# Nanobody mutations against a Phycisphaerae lipoprotein

The surface covered by the nanobody consisted mainly of two helical stretches of its target, a lipoprotein from Phycisphaerae, and the loops that followed them. Every structure and binding effect described here came from computation, and none was measured.

Target sequence: MNRIALFVLLLFVAGCSTPQHSWPGNSRDTVWSAMVAAANTPDYDSNDPRKRWILVENVVDANATISQIIINRKLRRSLKLPLQNEQKDTRDWFFKIQLLPNNPPTATFDTVYKTLVPSRTIDEAERYFHLVDLLLEKPTN

Starting nanobody: QVQLQESGGGLVQAGGSLRLSCAASGSVPSFLYMGWYRQAPGKQREFVAISGQRSTYDAGSVKGRFTISRDNAKNTVYLQMNSLEPEDTAVYYCNVVVLDIQYWGQGTQVTVSA

Computed backbone of the complex, before any changes:
Amino acid sequence: MNRIALFVLLLFVAGCSTPQHSWPGNSRDTVWSAMVAAANTPDYDSNDPRKRWILVENVVDANATISQIIINRKLRRSLKLPLQNEQKDTRDWFFKIQLLPNNPPTATFDTVYKTLVPSRTIDEAERYFHLVDLLLEKPTN
Amino acid sequence: QVQLQESGGGLVQAGGSLRLSCAASGSVPSFLYMGWYRQAPGKQREFVAISGQRSTYDAGSVKGRFTISRDNAKNTVYLQMNSLEPEDTAVYYCNVVVLDIQYWGQGTQVTVSA
């Protein structure tokens, strides 16, 4: 990633906006509560072993004063590739979720330390925002 | 400001059923989320199910066997556990989220014998 940084950091940054999502028709307090609930509700069950993680730790720091949630998430999986021994894979992921001052309520999803590849950040943002949607029962609340 | 009272745990044979209850009292705003988590010996706490006012979401690991439901008039959440397996043995915790504050119940033991 850093090897493409200077000219492609602008392209990388310009080609990748921070994932965000809006919830028209919902109050800010309702969205915030759903966001905190979703942060505490990781579910990595999957029939695809590359997507099936065991949750080792999920620490949620929700700060309503600045409308920010920090998630420290530790995950583990055992991945067996063809013609290889089983590999144990452990990841520490840090997410920052910000509820913007906008109307309608709008949140961004990003990483704290940029330790994830961009596609994983997008995948995690989609998982998170989808769960928030489910908890809000659109367009009600 | 939210107080939780859990009940319904116990010992059951594999294939059996149990129903857990968790009643929330105090100042309970309309955006209250109530859920169930479980922790088996030597494992980390695992999400089981969550309910809003009219919405629910169940973890994939218990989908089709466990059902969360909610009585909004009593601010009580239930977890109906069917087709129990020994792997479901854990302490089950009620969780309530109000804004940025989480409340946890004391936990109730569920033990499923083979």
């Amino acid at each position: 990633m850093n090897r493409i940084a200077l000219f492609v950091l602008l392209l990388f940054v310009a080609g990748c906006s921070t994932p965000q999502h809006s919830w028209p028709g919902n109050s800010r307090d309702t969205v915030w509560s759903a966001m905190v609930a979703a942060a505490n509700t990781p579910d990595y069950d999957s029939n695809d072993p590359r997507k099936r993680w065991i949750l080792v730790e999920n620490v949620v720091d929700a700060n309503a004063t600045i409308s920010q949630i920090i998630i420290n998430r530790k995950l583990r999986r055992s991945l067996k590739l063809p013609l290889q021994n089983e590999q144990k894979d452990t990841r520490d992921w840090f997410f920052k979720i910000q509820l913007l001052p906008n109307n309608p309520p709008t949140a961004t999803f990003d990483t704290v330390y940029k330790t994830l590849v961009p596609s994983r950040t997008i995948d995690e943002a989609e998982r998170y925002f989808h769960l928030v949607d489910l908890l809000l029962e659109k367009p009600t609340n | 400001q939210v107080q939780l009272q859990e009940s319904g745990g116990g010992l059951v044979q594999a294939g059996g059923s149990l129903r857990l209850s968790c009643a929330a009292s105090g100042s309970v705003p309309s955006f209250l989320y109530m859920g169930w988590y479980r922790q088996a010996p030597g494992k980390q706490r695992e999400f089981v199910a969550i309910s809003g006012q009219r919405s629910t979401y169940d973890a994939g690991s218990v989908k089709g066997r466990f059902t969360i439901s909610r009585d909004n008039a009593k601010n009580t959440v239930y977890l109906q556990m069917n087709s129990l397996e020994p792997e479901d043995t854990a302490v089950y915790y009620c969780n309530v989220v109000v804004l940025d504050i989480q409340y946890w119940g004391q936990g109730t033991q569920v033990t499923v014998s083979a």

Numbering ran sequentially along each chain and followed no antibody scheme. The target's first helix presented Ser33, Ala34, Val36 and Ala37 to the binder's CDR1, CDR2 and CDR3 loops, while its second offered Leu131, Leu134 and Leu135, chiefly to CDR2. Framework residues reached the target's Asn40, Thr41 and Asp43. All mutations were in the binder, and each variant was built on and compared with the reference, the best design up to that point.

## Arginine 54 to alanine

The arginine 54 to alanine variant was predicted to gain affinity and became the reference. In CDR2, Arg54 had only grazed the target's Glu137, whereas alanine packed against Glu137, Lys138 and Pro139. The small side chain probably let the two loops approach each other, outweighing hydrogen bonds lost elsewhere to the target's Thr41 and Leu135.

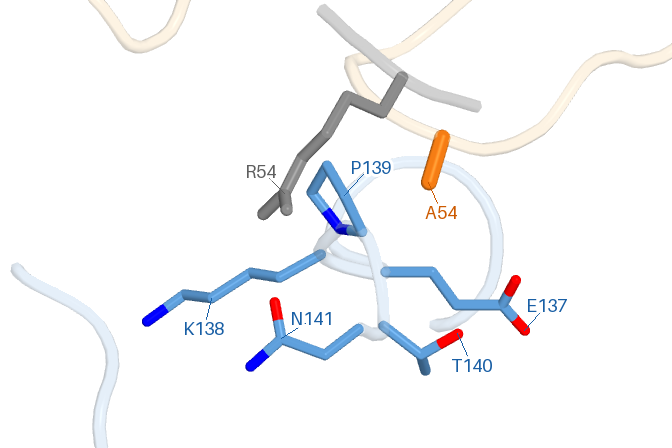
Arginine 54 to alanine beside target Glu137, Lys138 and Pro139, with the old side chain gray, the new one orange and the target's residues blue. Dashes in these pictures mark polar contacts in a single prediction; the text counts only contacts that most of the models share.

## Phenylalanine 31 to serine and serine 55 to aspartate

The computed binding call for this pair was a large loss, and the model could not place the binder reliably. Phe31 in CDR1 had rested on the target's Thr30. Ser55 in CDR2 had hydrogen-bonded to the target's Leu134 backbone and touched Glu137. Aspartate might have been repelled by that glutamate, but the two mutations were not separated.

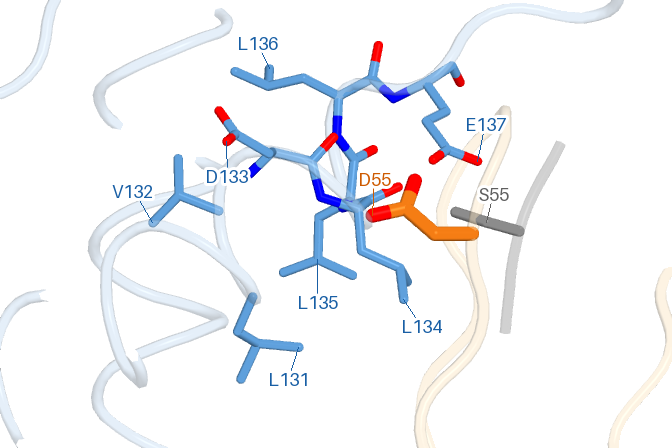
Serine 55 to aspartate near target Leu134 and Glu137, overlaid on the reference pose.

## Tyrosine 33 to asparagine

The predicted interaction suffered badly with tyrosine 33 to asparagine, leaving no dependable binding mode. This CDR1 ring had bridged both target helices, lying on Ser33, Ala34, Ala37 and Leu135. A short polar amide was probably unable to cover that largely nonpolar patch.

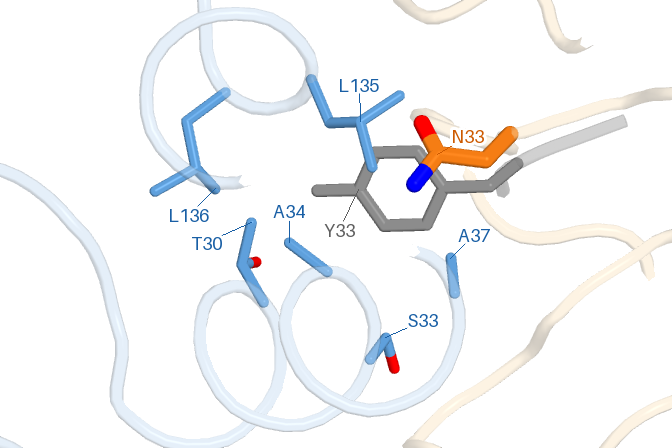
Tyrosine 33 to asparagine near target Ser33, Ala34, Ala37 and Leu135, overlaid on the reference pose.

## Glutamine 53 to leucine, serine 55 to leucine, leucine 99 to glycine and aspartate 100 to serine

Incorporating these four mutations was predicted to reduce affinity, so they were dropped. Where Gln53 had made little contact, Leu53 packed on the target's Leu136 and formed a backbone hydrogen bond with Leu135. Leu55, however, gave up serine's bond to the target's Leu134. In CDR3, Gly99 lost packing on the target's Asp29 and Trp32, and Ser100 moved from its Ala62 and Ala64 to Trp32. Any of these losses could have contributed.

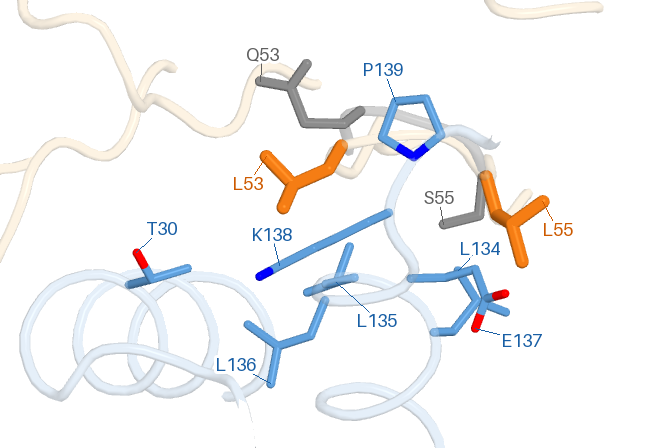
Glutamine 53 to leucine and serine 55 to leucine beside target Leu134 through Pro139.

## Tyrosine 33 to phenylalanine and glutamine 53 to leucine

Predicted affinity after these two mutations stood above that of the reference, and both were carried forward. Phe33 kept all of tyrosine's packing across the helices, suggesting that the hydroxyl was dispensable. Leu53 again met the target's Leu135 and Leu136, and the binder's Ala54 gained a backbone hydrogen bond with the target's Glu137. Closer backbone pairing was a plausible explanation, though neither mutation was tested alone.

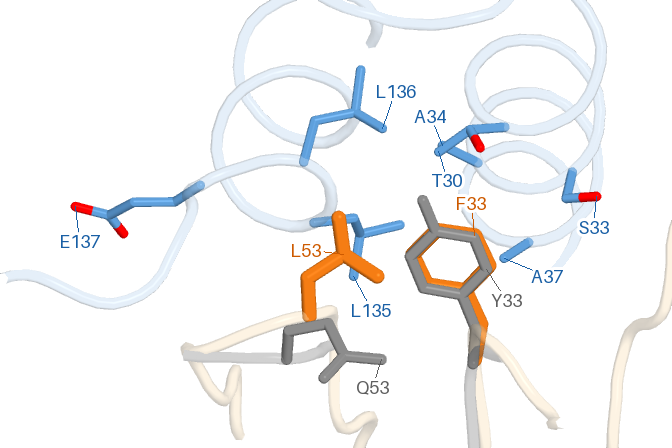
Tyrosine 33 to phenylalanine and glutamine 53 to leucine near target Ala34, Ala37, Leu135 and Leu136.

## Leucine 32 to alanine and leucine 99 to phenylalanine

This variant was expected to keep roughly the affinity of the reference and was not adopted. Alanine shed only the faint contact of Leu32 in CDR1 with the target's Thr30 and Ser33. Phe99, like leucine, touched the target's Asp29 and bonded to Ser33 through its own backbone, so the larger ring apparently added little.

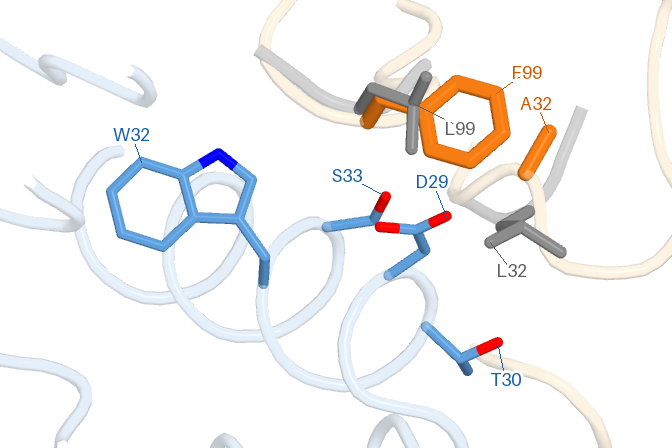
Leucine 32 to alanine and leucine 99 to phenylalanine near target Asp29, Thr30, Trp32 and Ser33.

## Serine 55 to threonine and tyrosine 57 to aspartate

The binding prediction for these CDR2 mutations was a steep loss, with no credible pose. Tyr57 had packed on the target's Thr41 and Leu131 and hydrogen-bonded to Asp43, so aspartate would have brought like charges together. Threonine's extra methyl might also have crowded the target's Leu134.

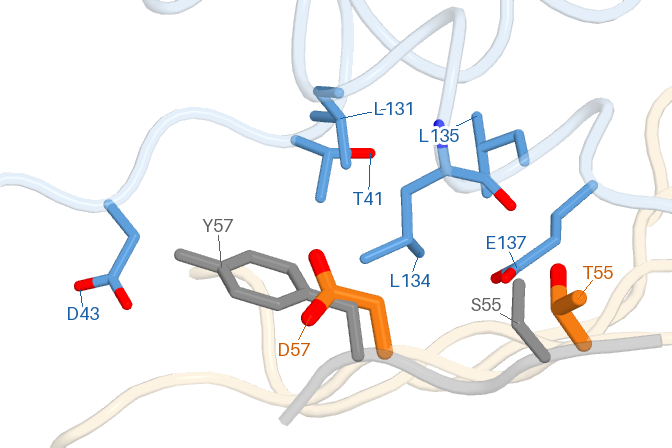
Serine 55 to threonine and tyrosine 57 to aspartate near target Asp43, Leu131 and Leu134, overlaid on the reference pose.

## Leucine 32 to phenylalanine, isoleucine 50 to arginine, leucine 53 to proline and tyrosine 57 to leucine

The modelled interaction deteriorated sharply with this set, and the binder's position became uncertain. Arginine put a charge where Ile50 in CDR2 had packed on the target's Leu135, and proline could have distorted the backbone pairing with that same residue. Leu57 could not hydrogen-bond to the target's Asp43, while Phe32 enlarged a marginal contact residue. No single cause could be assigned.

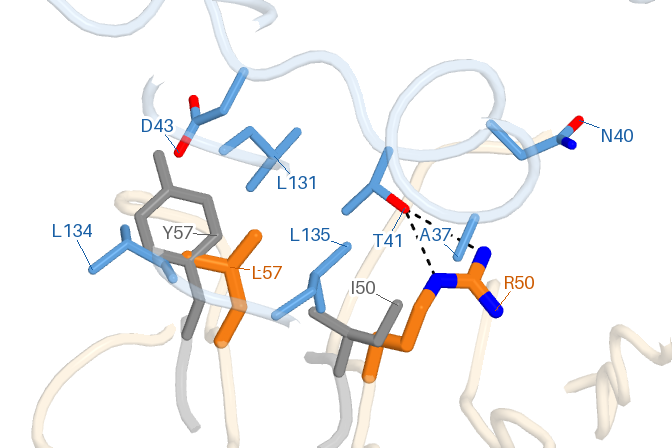
Isoleucine 50 to arginine and tyrosine 57 to leucine near target Thr41, Asp43 and Leu135.

## Tyrosine 57 to leucine

Incorporating tyrosine 57 to leucine alone did not appreciably alter predicted affinity, and tyrosine stayed. Leucine lost the target's Thr41 and Asp43 and only brushed Leu131. The binder's Phe47 and Ile50 picked up packing on the target's Asp43 and Thr41, respectively, perhaps compensating. Leu57 was therefore unlikely to explain the preceding result by itself.

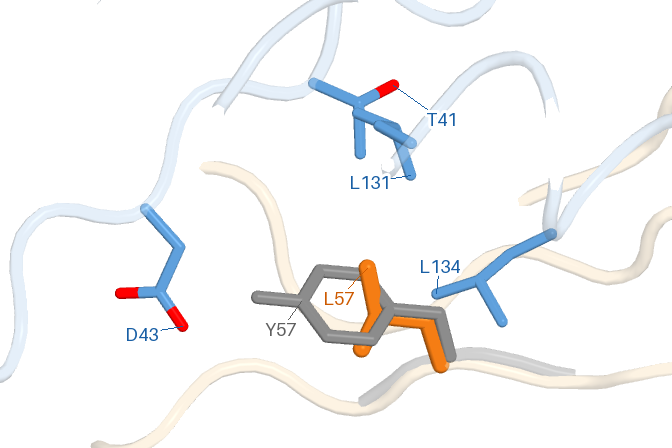
Tyrosine 57 to leucine beside target Thr41, Asp43, Leu131 and Leu134.

## Glycine 52 to leucine

Computed affinity after glycine 52 to leucine fell far below that of the reference, and no trustworthy complex emerged. Gly52 had made only light contact with the target's Leu135. Glycine probably supplied the clearance or backbone flexibility that CDR2 needed to lie against the helix.

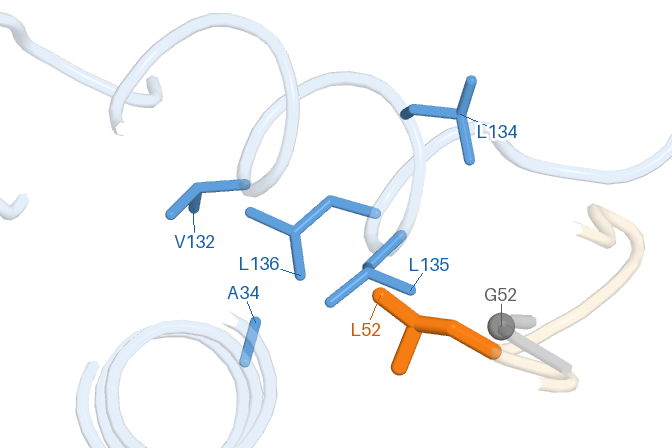
Glycine 52 to leucine near target Leu134, Leu135 and Leu136, overlaid on the reference pose.

## Isoleucine 50 to proline

The isoleucine 50 to proline variant was predicted to lose much of its affinity and could not be docked with confidence. Proline lacked isoleucine's reach toward the target's Leu135 and, having no backbone NH, might have disrupted the strand leading into CDR2.

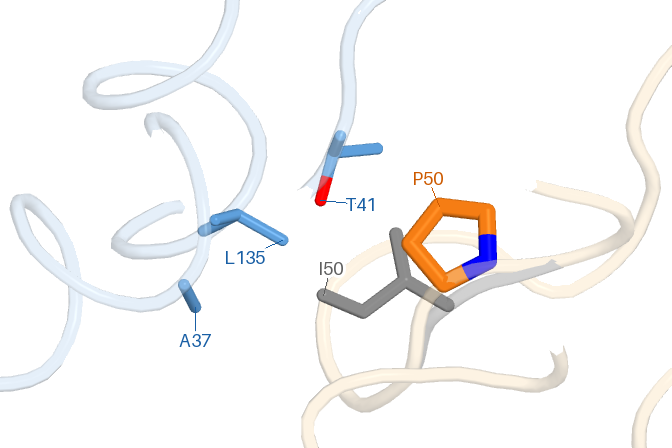
Isoleucine 50 to proline near target Ala37, Thr41 and Leu135, overlaid on the reference pose.

## Tyrosine 57 to lysine and valine 98 to arginine

The computed call for this pair was a gain in binding, making it the new reference. Lys57 replaced tyrosine's hydrogen bond to the target's Asp43 with a salt bridge, and packed on Leu134 instead of Thr41 and Leu131. Arg98 in CDR3, like valine, scarcely reached the target's Ser33. The contacts pointed to charge pairing as the likelier cause, although arginine's share remained unknown.

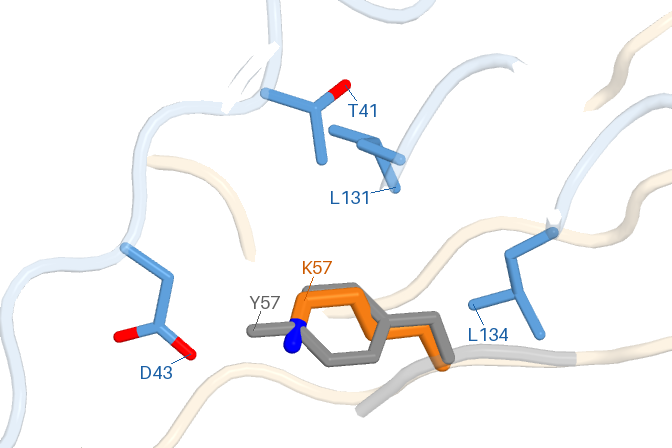
Tyrosine 57 to lysine beside target Thr41, Asp43, Leu131 and Leu134.

## Phenylalanine 33 to leucine, leucine 53 to valine, serine 55 to leucine and valine 97 to isoleucine

The predicted interaction suffered heavily with these mutations, and no reliable pose remained. They removed the ring spanning the helices, shortened the side chain on the target's Leu136 and eliminated the hydroxyl bonded to its Leu134. They also enlarged Val97 in CDR3, which had sat on the target's Ser33, Val36 and Ala37. Nonpolar character alone was apparently not enough.

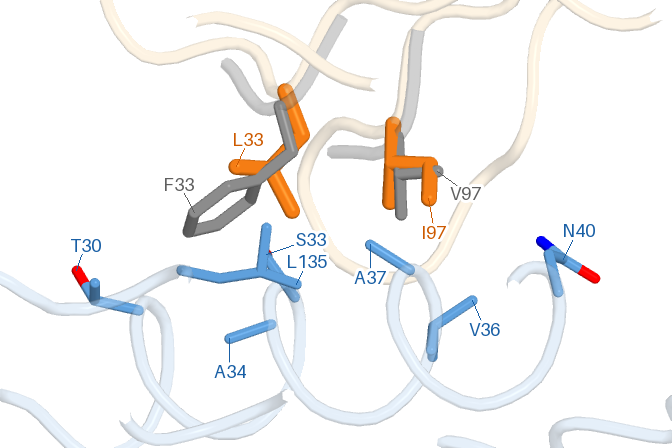
Phenylalanine 33 to leucine and valine 97 to isoleucine near target Ser33, Val36, Ala37 and Leu135, overlaid on the reference pose.

## Serine 55 to tryptophan

Introducing serine 55 to tryptophan greatly reduced predicted affinity. The indole packed on the target's Leu134 and Glu137, but the hydrogen bond to the Leu134 backbone disappeared. The site seemed to prefer a small donor to extra bulk, consistent with the lower predictions for every variant that replaced Ser55.

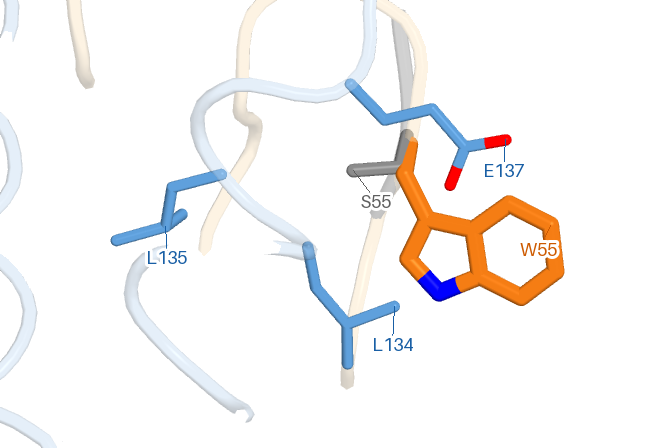
Serine 55 to tryptophan beside target Leu134, Leu135 and Glu137.

## Glycine 52 to glutamate and valine 97 to leucine

Expected affinity after these mutations stood far below that of the reference, with the binding mode unresolved. Glutamate added bulk and charge next to the target's Leu135, while Leu97 demanded more room over its Val36 and Ala37. The earlier result with Leu52 suggested that losing glycine might have been sufficient.

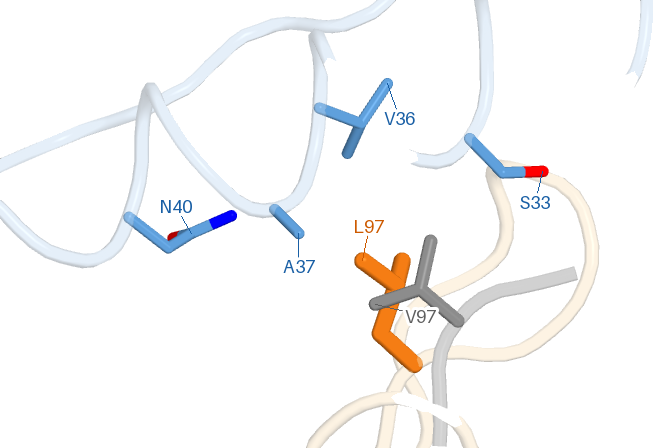
Valine 97 to leucine beside target Ser33, Val36, Ala37 and Asn40.

## Isoleucine 50 to phenylalanine

The isoleucine 50 to phenylalanine variant was predicted to bind far more weakly. The ring kept contact with the target's Leu135 and added Thr41, and the binder's Tyr37 regained a hydrogen bond to the target's Asn40 backbone. These contacts did not explain the loss, though a ring may have fitted the space poorly.

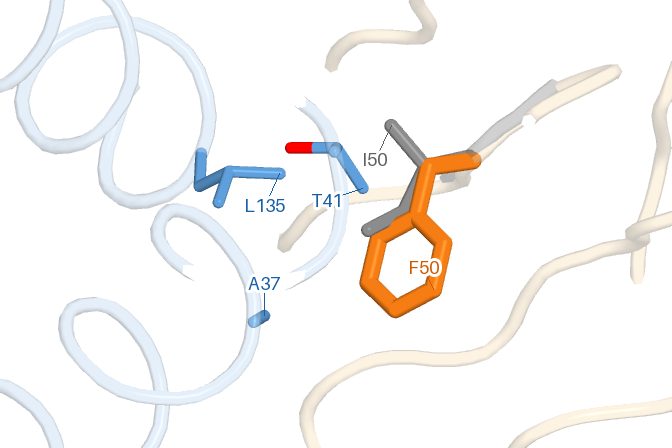
Isoleucine 50 to phenylalanine beside target Ala37, Thr41 and Leu135.

## Isoleucine 50 to valine and glycine 52 to asparagine

The binding prediction for this pair was another large loss, without a convincing pose. Both positions had faced the target's Leu135. Valine might have left a gap and asparagine might have intruded where glycine left room, so whether Val50 was tolerable alone stayed unknown.

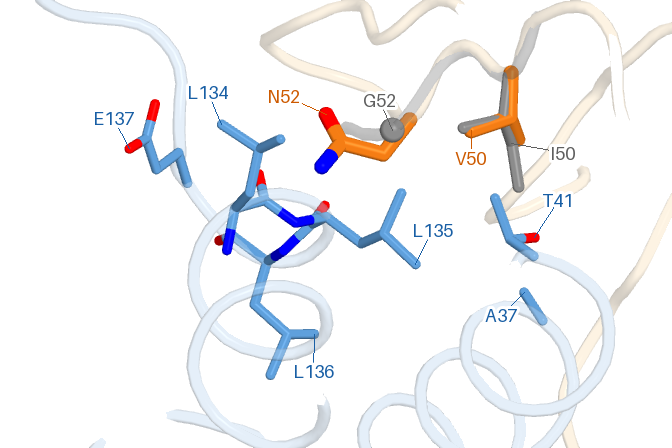
Isoleucine 50 to valine and glycine 52 to asparagine near target Leu134, Leu135 and Leu136, overlaid on the reference pose.

## Phenylalanine 31 to asparagine, valine 97 to threonine, leucine 99 to glycine and aspartate 100 to serine

The predicted interaction benefited from these four mutations, and all were kept. Phe31 had no longer held a stable contact, whereas Asn31 hydrogen-bonded to the target's Thr30. Thr97, similar in shape to valine, stayed on the target's Val36 and Ala37. Gly99 lost packing on the target's Asp29 but kept its backbone bond to Ser33, and Ser100 exchanged contact with the target's Ala64 for a hydrogen bond to Trp32.

The new polar contacts may have driven the gain, but no mutation was isolated. Gly99 and Ser100 had also appeared in an earlier variant with lower predicted affinity, which cautioned against judging a mutation by its group.

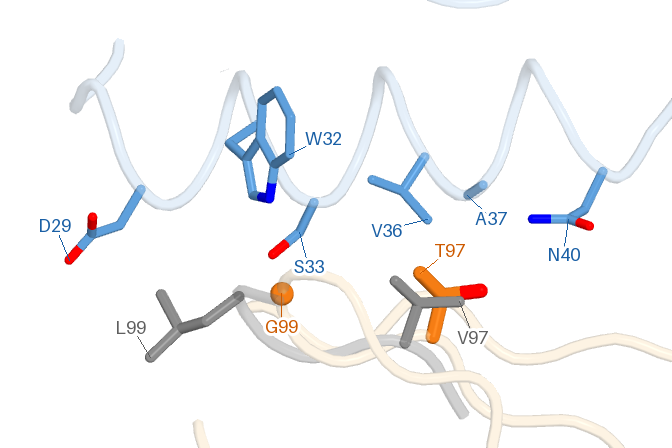
Valine 97 to threonine and leucine 99 to glycine near target Asp29, Ser33, Val36 and Ala37.

## The resulting design and the target's preferences

That last variant was the best overall, with a confidently modelled interface and predicted binding far better than at the start. It carried Asn31, Phe33, Leu53, Ala54, Lys57, Thr97, Arg98, Gly99 and Ser100.

Final nanobody: QVQLQESGGGLVQAGGSLRLSCAASGSVPSNLFMGWYRQAPGKQREFVAISGLASTKDAGSVKGRFTISRDNAKNTVYLQMNSLEPEDTAVYYCNVTRGSIQYWGQGTQVTVSA

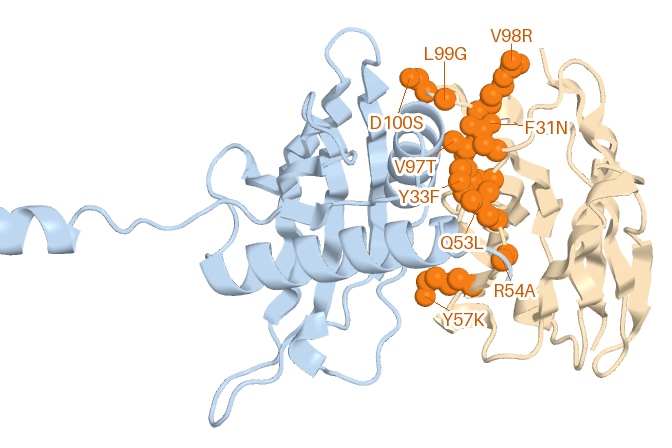
The final complex, with the target pale blue, the binder pale orange and the side chains that differ from the start shown as orange spheres.

The predictions favored a close fit around the target's Leu135: an aromatic ring at binder position 33 spanning both helices, isoleucine at 50 and glycine at 52. Along the target's Leu134 to Pro139, they favored backbone pairing by the binder's Leu53 and a small Ala54, with Ser55 as a compact hydrogen-bond donor. The binder's framework Tyr37, Phe47 and Gly60 held the target's Asn40 to Asp43 region but were never varied.

With less certainty, because the mutations came in groups, the predictions favored a positive side chain at binder position 57 facing the target's Asp43, a valine-sized residue at 97, and small polar residues at 31 and 100 for the target's Thr30 and Trp32. They argued against losing the ring at binder position 33, putting proline or phenylalanine at 50, and adding bulk at 52 or 55. More tentatively, they disfavored acidic residues opposite the target's Asp43 or Glu137.